# Substitutions in a minibinder against a dipteran phosphoserine phosphatase

The target was phosphoserine phosphatase from Diptera, possibly one domain of the protein. All structures and binding outcomes below were computed, and none came from an assay.

Target sequence: MRALFGSLVAISASSESTTTTASSVIATGTSAQEIHTARRNSLPAAPIFKPLLKQQQQQPSHTLSTTGKMTNDRAASTGPAPVLAKRIAEAREVLKSAQIVCFDVDSTIITEEGIDELAQYCGKGSEVAALTKEAMGGSMTFQEALRRRLDIIKPSQRQIREFLKTHPSTISGGVRELIDQLRRNSAEIYLVSGGFDCLIEPVADALEIPLCNLFANKLYFHFNGSYAGFDTNQVTSKSGGKGEAIKQIKGRFNSNKVVAMIGDGMTDLEACPPADLFIGYGGNAVREEVQKRATYYVTNFADILW

Starting binder, 70 residues: MTNIEIFLRNKPIYVPNPAESLRQELDDGSVDAEIRRHNGEEFVVVFDAETDEILGVLPLTPEIRAALRR

Here is the predicted structure of the unmutated complex.
Amino acid sequence: MRALFGSLVAISASSESTTTTASSVIATGTSAQEIHTARRNSLPAAPIFKPLLKQQQQQPSHTLSTTGKMTNDRAASTGPAPVLAKRIAEAREVLKSAQIVCFDVDSTIITEEGIDELAQYCGKGSEVAALTKEAMGGSMTFQEALRRRLDIIKPSQRQIREFLKTHPSTISGGVRELIDQLRRNSAEIYLVSGGFDCLIEPVADALEIPLCNLFANKLYFHFNGSYAGFDTNQVTSKSGGKGEAIKQIKGRFNSNKVVAMIGDGMTDLEACPPADLFIGYGGNAVREEVQKRATYYVTNFADILW
Amino acid sequence: MTNIEIFLRNKPIYVPNPAESLRQELDDGSVDAEIRRHNGEEFVVVFDAETDEILGVLPLTPEIRAALRR
Repeated sequence: MRALFGSLVAISASSESTTTTASSVIATGTSAQEIHTARRNSLPAAPIFKPLLKQQQQQPSHTLSTTGKMTNDRAASTGPAPVLAKRIAEAREVLKSAQIVCFDVDSTIITEEGIDELAQYCGKGSEVAALTKEAMGGSMTFQEALRRRLDIIKPSQRQIREFLKTHPSTISGGVRELIDQLRRNSAEIYLVSGGFDCLIEPVADALEIPLCNLFANKLYFHFNGSYAGFDTNQVTSKSGGKGEAIKQIKGRFNSNKVVAMIGDGMTDLEACPPADLFIGYGGNAVREEVQKRATYYVTNFADILW
Repeated sequence: MTNIEIFLRNKPIYVPNPAESLRQELDDGSVDAEIRRHNGEEFVVVFDAETDEILGVLPLTPEIRAALRR
């Protein structure tokens, strides 16, 4: 954190924040808290500004990856309960080999769909639900669908702050235990989401997942806090974006890591490859096509504890 | 290429086009802005027009100066 003494200069409030640091002007002299509460007639003269370099979510290196994938069954059949029990046992065994585990957030780590909950809070729930249904029917890109939903909601920064205070996310049953077990098995945990970092950061904090391990979208605002769009350069805003995020995660390592993706949706399933295995999760929402196509599928995270 | 980060109370935010935002919000009256000087260097402070709370601080680039003179 940098501070400006008695100055009207904005400084990064915390180096712990991994929301967006686009361009920064950094100066010295006053704490960020003092700037945050300061008013027009109470500030002394400001020190000198310096621009900051633009930063993106964790892209530490260019990838020259050699892919090593585990062979697994490519097609899952829907079958009676004994077949499902076998798929559960197999999921438990393959998860032991995962060195990196990526989770979807909405309807997986948390019970809710974050954008839909925010839309409801902003009085736009029905409109957004209708648009989401229409977009699943076909010709619209992922990013265009995202843009249209946000253009309906137009969430202000104040609305998001109040929403987060009054509508904390609900962590899905068994998630904490599973993450603890994966960590004991030396797996690294990542969150990979088409949702927004400002909505997900409290969940990442509660699960002790560093924000450099969060791949999500970023909102933009005007000075007055009104909605100003989103970062269309985030890979998670684009079709195939979860797969691209996993490629970037793999690129952080000099060796072939076994990467698991866990999620409820088709976008999660379609991220394998480049994930080495996919486990479908139906404890909050059952997506019939995912249940049919996933090699591994569970409805309760407790079933894949060991 | 100028990159600018704006702080609100708890977290930095990104304003994608600061000059355009400033021009629009000065015009609709939702913000005010003032040029201030320190050690021979000029900068701009952006205020909430109703509360006078500081919303951000900017370097005084040609694009920002033009927005102030709109």

The site centred on a target loop rich in aromatic residues, running from Tyr220 to Ala228, together with the helical Gln157 and a second loop bearing Arg40. Each candidate was built on the baseline, the best design up to that point, and compared with it.

## 1. Val31Leu

The predicted effect of Val31Leu on binding was strongly negative. Binder Val31, in the first strand, had only grazed target Phe223 and Asn224, yet with leucine no reliable pose emerged. Leucine lacks the β-branching that suits strands, so it may have disturbed the binder's own packing. The starting design remained the baseline.

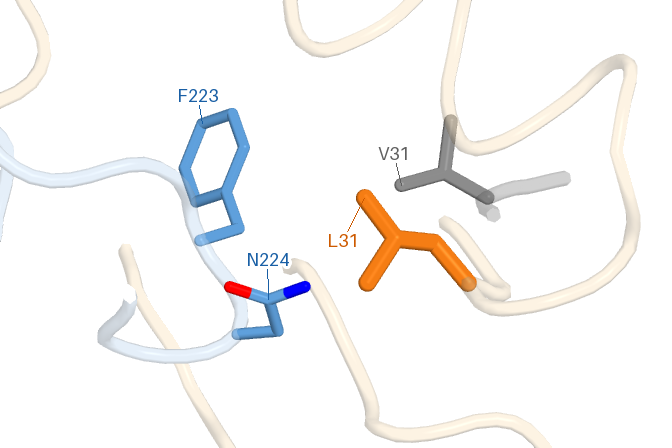
Val31Leu beside target Phe223 and Asn224, with the old side chain gray, the new one orange and target residues blue. Each close-up shows one of several predicted models, with close polar atoms joined by dashes; the text counts only contacts that most of the models share.

## 2. Arg9Met

Arg9Met left predicted affinity about as it was. Binder Arg9, in the first helix, had no stable target contact, and methionine merely brushed target His36 in a shifted pose. The charge appeared dispensable, but the substitution was not kept.

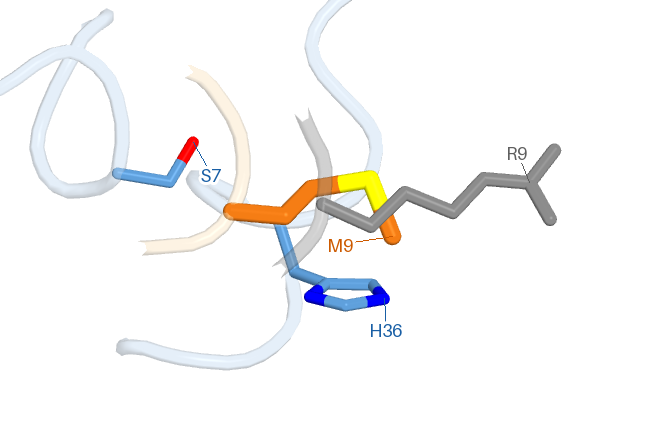
Arg9Met with target Ser7 and His36.

## 3. Leu22Phe

With Leu22Phe, modelled binding dropped sharply. Binder Leu22, in the second helix, had lightly touched target Phe223, whereas the candidate could not be placed with confidence. A rigid aromatic ring may have been too bulky here, and it was discarded.

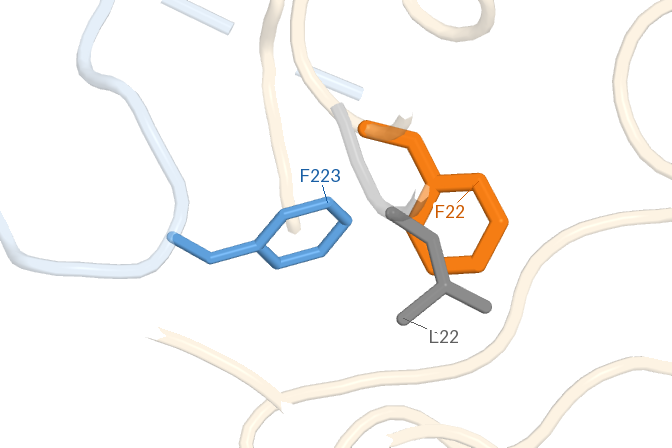
Leu22Phe with target Phe223.

## 4. Asp52Gln

Asp52Gln was predicted to weaken binding. Binder Asp52, in a loop, had packed against target Arg40 and formed a salt bridge and a backbone hydrogen bond with it. Neutral glutamine held no stable contact, and the pose changed. Loss of the charge pair plausibly explained the decline, and aspartate stayed.

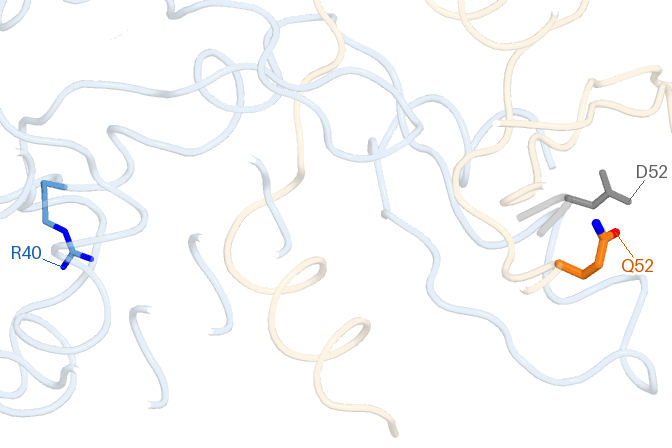
Asp52Gln with target Arg40.

## 5. Pro16Asp/Leu55Tyr/Leu58Glu

The computed effect of Pro16Asp/Leu55Tyr/Leu58Glu was strongly negative. The binder's loop residue Pro16 had rested on target Tyr220 and Ala228. In its third strand, Leu58 had packed against target Phe223, with Leu55 at the fringe of that ring. No dependable pose remained, and the set was rejected. Placing acids against nonpolar surfaces was probably costly, though no substitution could be singled out.

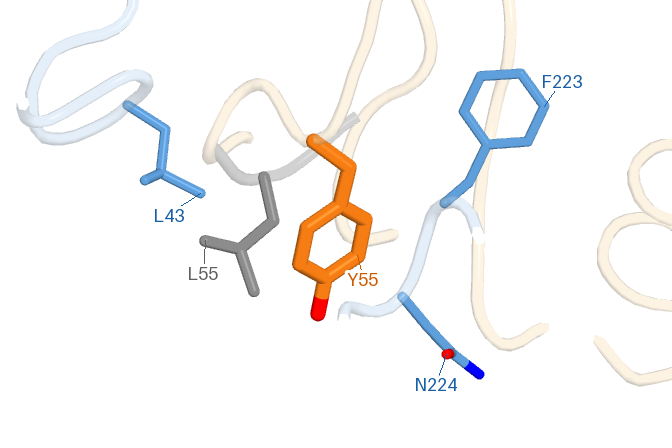
Leu55Tyr with target Leu43, Phe223 and Asn224.

## 6. Pro18Arg

Pro18Arg greatly weakened predicted affinity and was not kept. Binder Pro18, in the second helix, had lain against target Phe223, and the arginine variant had no reliable pose. A long, charged chain presumably replaced proline's compact, rigid surface poorly.

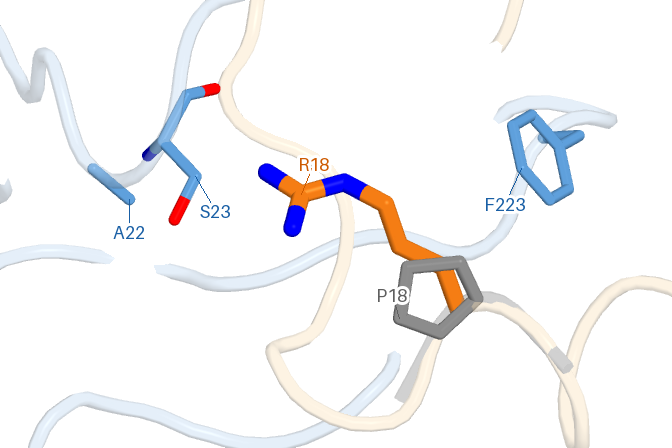
Pro18Arg laid onto the baseline pose, with target Ala22, Ser23 and Phe223.

## 7. Glu5Asn/Glu41Phe/Phe47Asp

With Glu5Asn/Glu41Phe/Phe47Asp, modelled binding fell, and the baseline stood. Binder Glu5, in the first helix, had skimmed target Leu52. In the second strand, Glu41 had no stable contact, while Phe47 packed against target Arg40. The candidate's placement was uncertain. Aspartate could in principle pair with arginine, but losing the aromatic ring may have mattered more, and the three effects were inseparable.

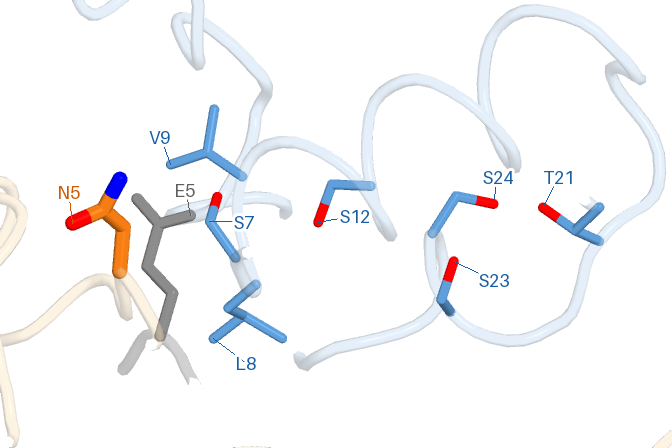
Glu5Asn with target Ser7, Leu8, Val9 and Ser23.

## 8. Leu8Ala/Tyr14His/Glu25His

Leu8Ala/Tyr14His/Glu25His was expected to make binding much weaker. Binder Leu8, in the first helix, had contacted target Gln157, and the loop residue Tyr14 had packed against target Tyr220. Binder Glu25, in the second helix, had hydrogen-bonded to target Asn224 and to the backbone of Phe223 and Asn224. No trustworthy pose was found, and the set was dropped. Histidine would struggle to replace a carboxylate accepting those bonds, although the other substitutions may have contributed.

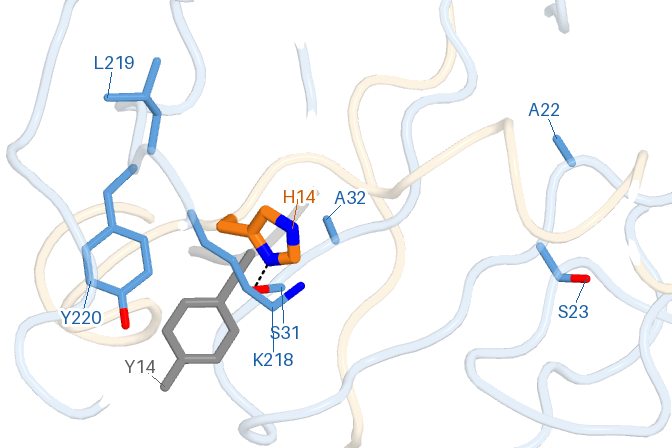
Tyr14His with target Lys218, Leu219 and Tyr220.

## 9. Leu8His/Arg9Asn/Glu41Ile

The predicted effect of Leu8His/Arg9Asn/Glu41Ile was neutral. In a shifted pose, binder His8 kept the contact with target Gln157 and added target Phe5, Asn9 made only glancing contacts, and Ile41 stayed clear of the target. Binder Val31 settled against target Asn224, while Ile54 lost its backbone hydrogen bond to target Ala38. Gains and losses may have cancelled, and the baseline was unchanged.

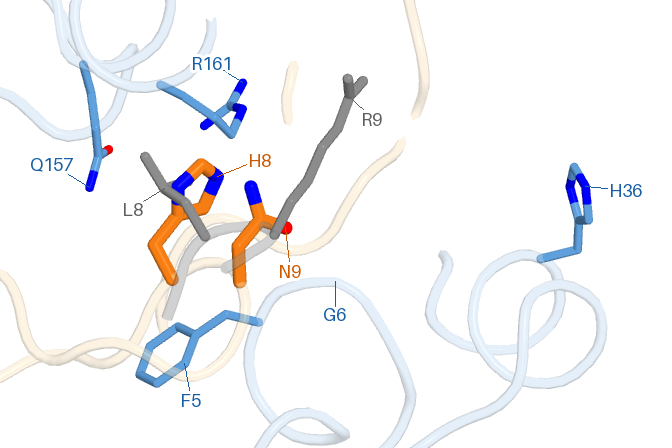
Leu8His/Arg9Asn with target Phe5, Gly6, His36, Gln157 and Arg161.

## 10. Tyr14Ile

Tyr14Ile greatly improved predicted affinity and became the baseline. Like tyrosine, binder Ile14 packed against target Tyr220 and hydrogen-bonded through its backbone to target Phe221. The pose shifted, bringing binder Phe7 onto target Ser7 and Val9, while binder Asp32 stopped packing against target Arg40. The local contacts did not explain the gain, but β-branched isoleucine may have favored the extended backbone needed to pair with the target loop.

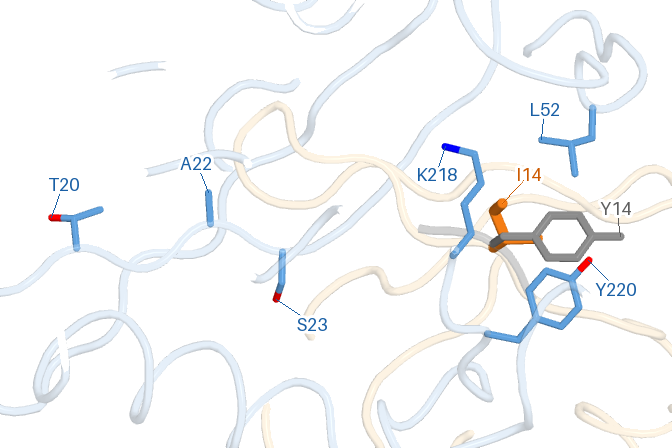
Tyr14Ile with target Lys218 and Tyr220.

## 11. Ile13Leu/Glu41Asp/Val46Leu

With Ile13Leu/Glu41Asp/Val46Leu, modelled binding dropped steeply, and the set was discarded. Binder Leu13, in the loop, still met target Gln157 and Phe221. In the second strand, Leu46 still met target Phe223, and Asp41 made no stable contact. The pose shifted, adding packing of binder Val31 on target Asn224 but removing binder Phe7 from target Ser7 and Val9. With local contacts preserved, the cause was unclear, though altered side-chain shape may have reseated the binder.

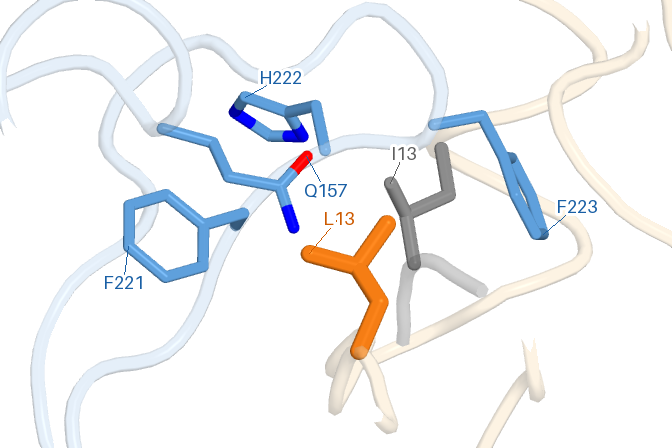
Ile13Leu with target Gln157, Phe221, His222 and Phe223.

## 12. Ile13Arg

Ile13Arg was expected to make binding neither stronger nor weaker. In a different pose, binder Arg13 retained isoleucine's packing on target Gln157 and Phe221, reached Phe223 and Gly225, and hydrogen-bonded to Gln157 and the Phe223 backbone. It also approached target Arg161, where repulsion may have offset these additions. The baseline kept isoleucine.

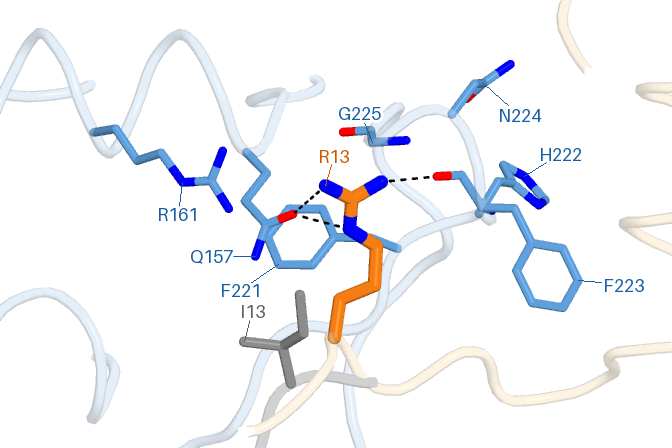
Ile13Arg with target Gln157, Arg161, Phe221, Phe223 and Gly225.

## 13. Ile6Phe/Lys11Pro/Ile13Arg

The predicted effect of Ile6Phe/Lys11Pro/Ile13Arg was positive, and this candidate became the baseline. The pose changed, and binder position 6, in the first helix, exchanged packing on target Phe223 for target Ile48. Binder Arg13 again hydrogen-bonded to target Gln157 and the Phe223 backbone, close to Arg161. Neither lysine nor proline at binder position 11 held a stable contact. Because Ile13Arg alone had been neutral, the gain probably required the new hydrophobic contact, a loop stiffened by proline, or both.

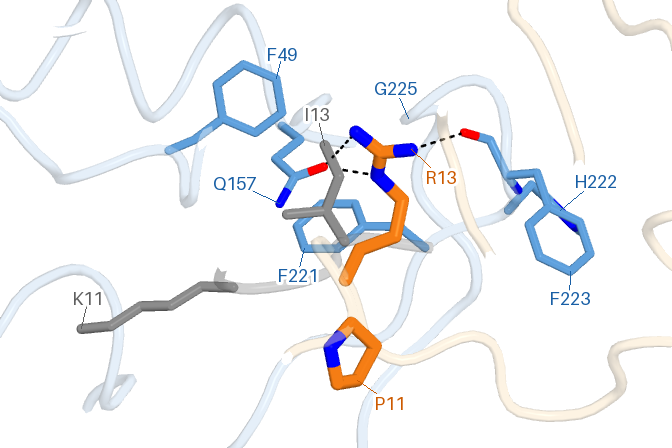
Ile13Arg/Lys11Pro with target Gln157, Phe221, Phe223 and Gly225.

## 14. Val31Ile

Val31Ile left predicted affinity essentially unchanged and was not adopted. Binder Ile31 packed against target Asn224, which valine had only grazed, and a shift in pose brought binder Leu22 onto target Phe223. The contrast with Val31Leu suggested that this strand position preferred β-branching, although the baselines differed.

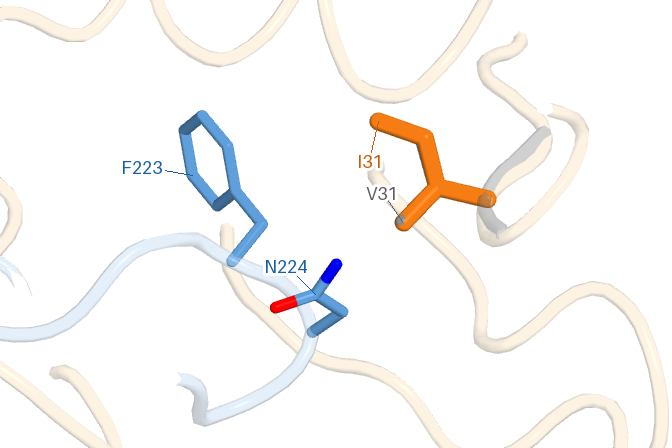
Val31Ile with target Phe223 and Asn224, the old binder laid onto the new pose.

## 15. Pro16Gln

With Pro16Gln, modelled binding fell sharply, and proline was retained. Binder Gln16 kept the contact with target Tyr220 but lost Ala228, while the shifted pose brought binder Arg13 against target Gly225. Proline probably both filled this nonpolar patch and restrained the loop, consistent with the decline of the candidate containing Pro16Asp.

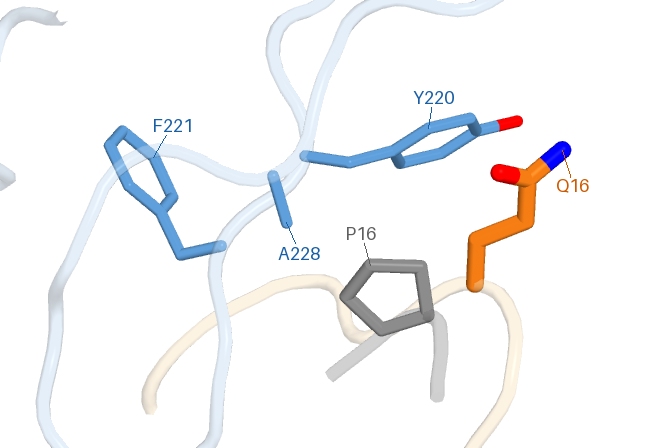
Pro16Gln with target Tyr220, Phe221 and Ala228.

## 16. Arg13Met/Val46Ala/Glu53Tyr

Arg13Met/Val46Ala/Glu53Tyr was predicted to weaken binding greatly. Methionine could not reproduce the side-chain hydrogen bonding of binder Arg13, and alanine offered less surface to target Phe223 than Val46 had. Binder Glu53, in a loop, had no stable contact to lose. The candidate yielded no credible pose and was rejected, with the contribution of each substitution unresolved.

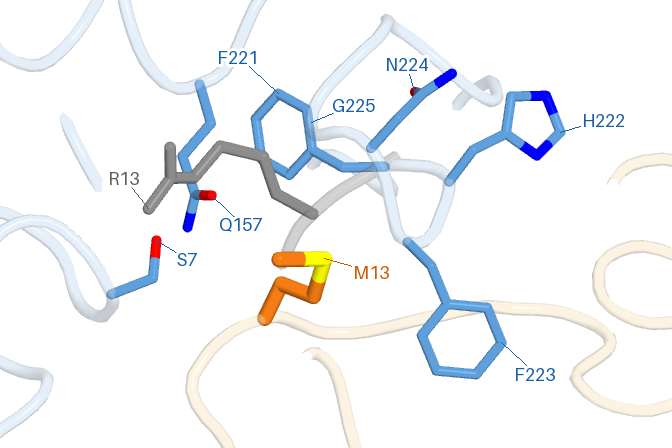
Arg13Met with target Gln157, Phe221, Phe223 and Gly225.

## Final design and site preferences

The best design was candidate 13, carrying Ile6Phe/Lys11Pro/Ile13Arg/Tyr14Ile. It was predicted to bind far better than the starting design, and its interface was modelled with confidence.

Final sequence: MTNIEFFLRNPPRIVPNPAESLRQELDDGSVDAEIRRHNGEEFVVVFDAETDEILGVLPLTPEIRAALRR

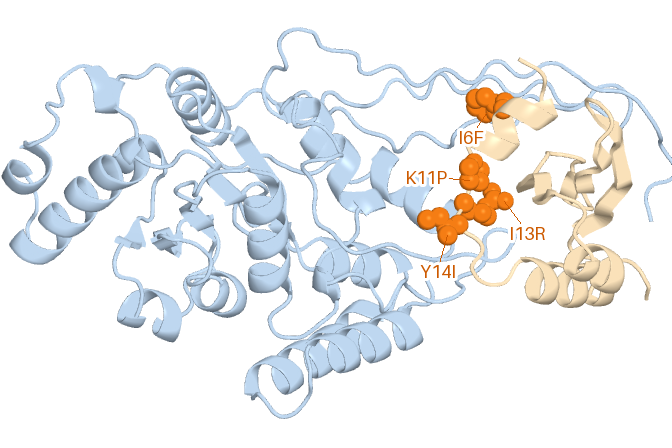
The final complex, with the target pale blue, the binder pale orange and side chains that differ from the start shown as orange spheres.

The predictions favored a nonpolar surround for target Phe223, supplied by binder Val15, Pro18, Val46, Leu55 and Leu58. Along the same target loop, they favored isoleucine at binder position 14, packing on Lys218 and Tyr220 with its backbone paired to Phe221, and proline at position 16 against Tyr220 and Ala228. Binder Phe6 on target Ile48, Pro11, and Arg13 at target Gln157 were favored as a set.

Polar contacts completed the modelled interface. Binder Ser21, Glu25 and Ser30 hydrogen-bonded to the target segment from His222 to Asn224, and Asp32 and Glu34 formed salt bridges with target Arg40. Aspartate was also preferred to glutamine at binder position 52, although its contact with Arg40 was absent from the final pose.

The predictions disfavored replacing binder Pro16 or Pro18 with polar or charged residues, enlarging Leu22 to phenylalanine, and placing leucine at position 31. Additional contacts alone did not reliably improve predicted binding, and seemingly conservative substitutions could reduce it greatly.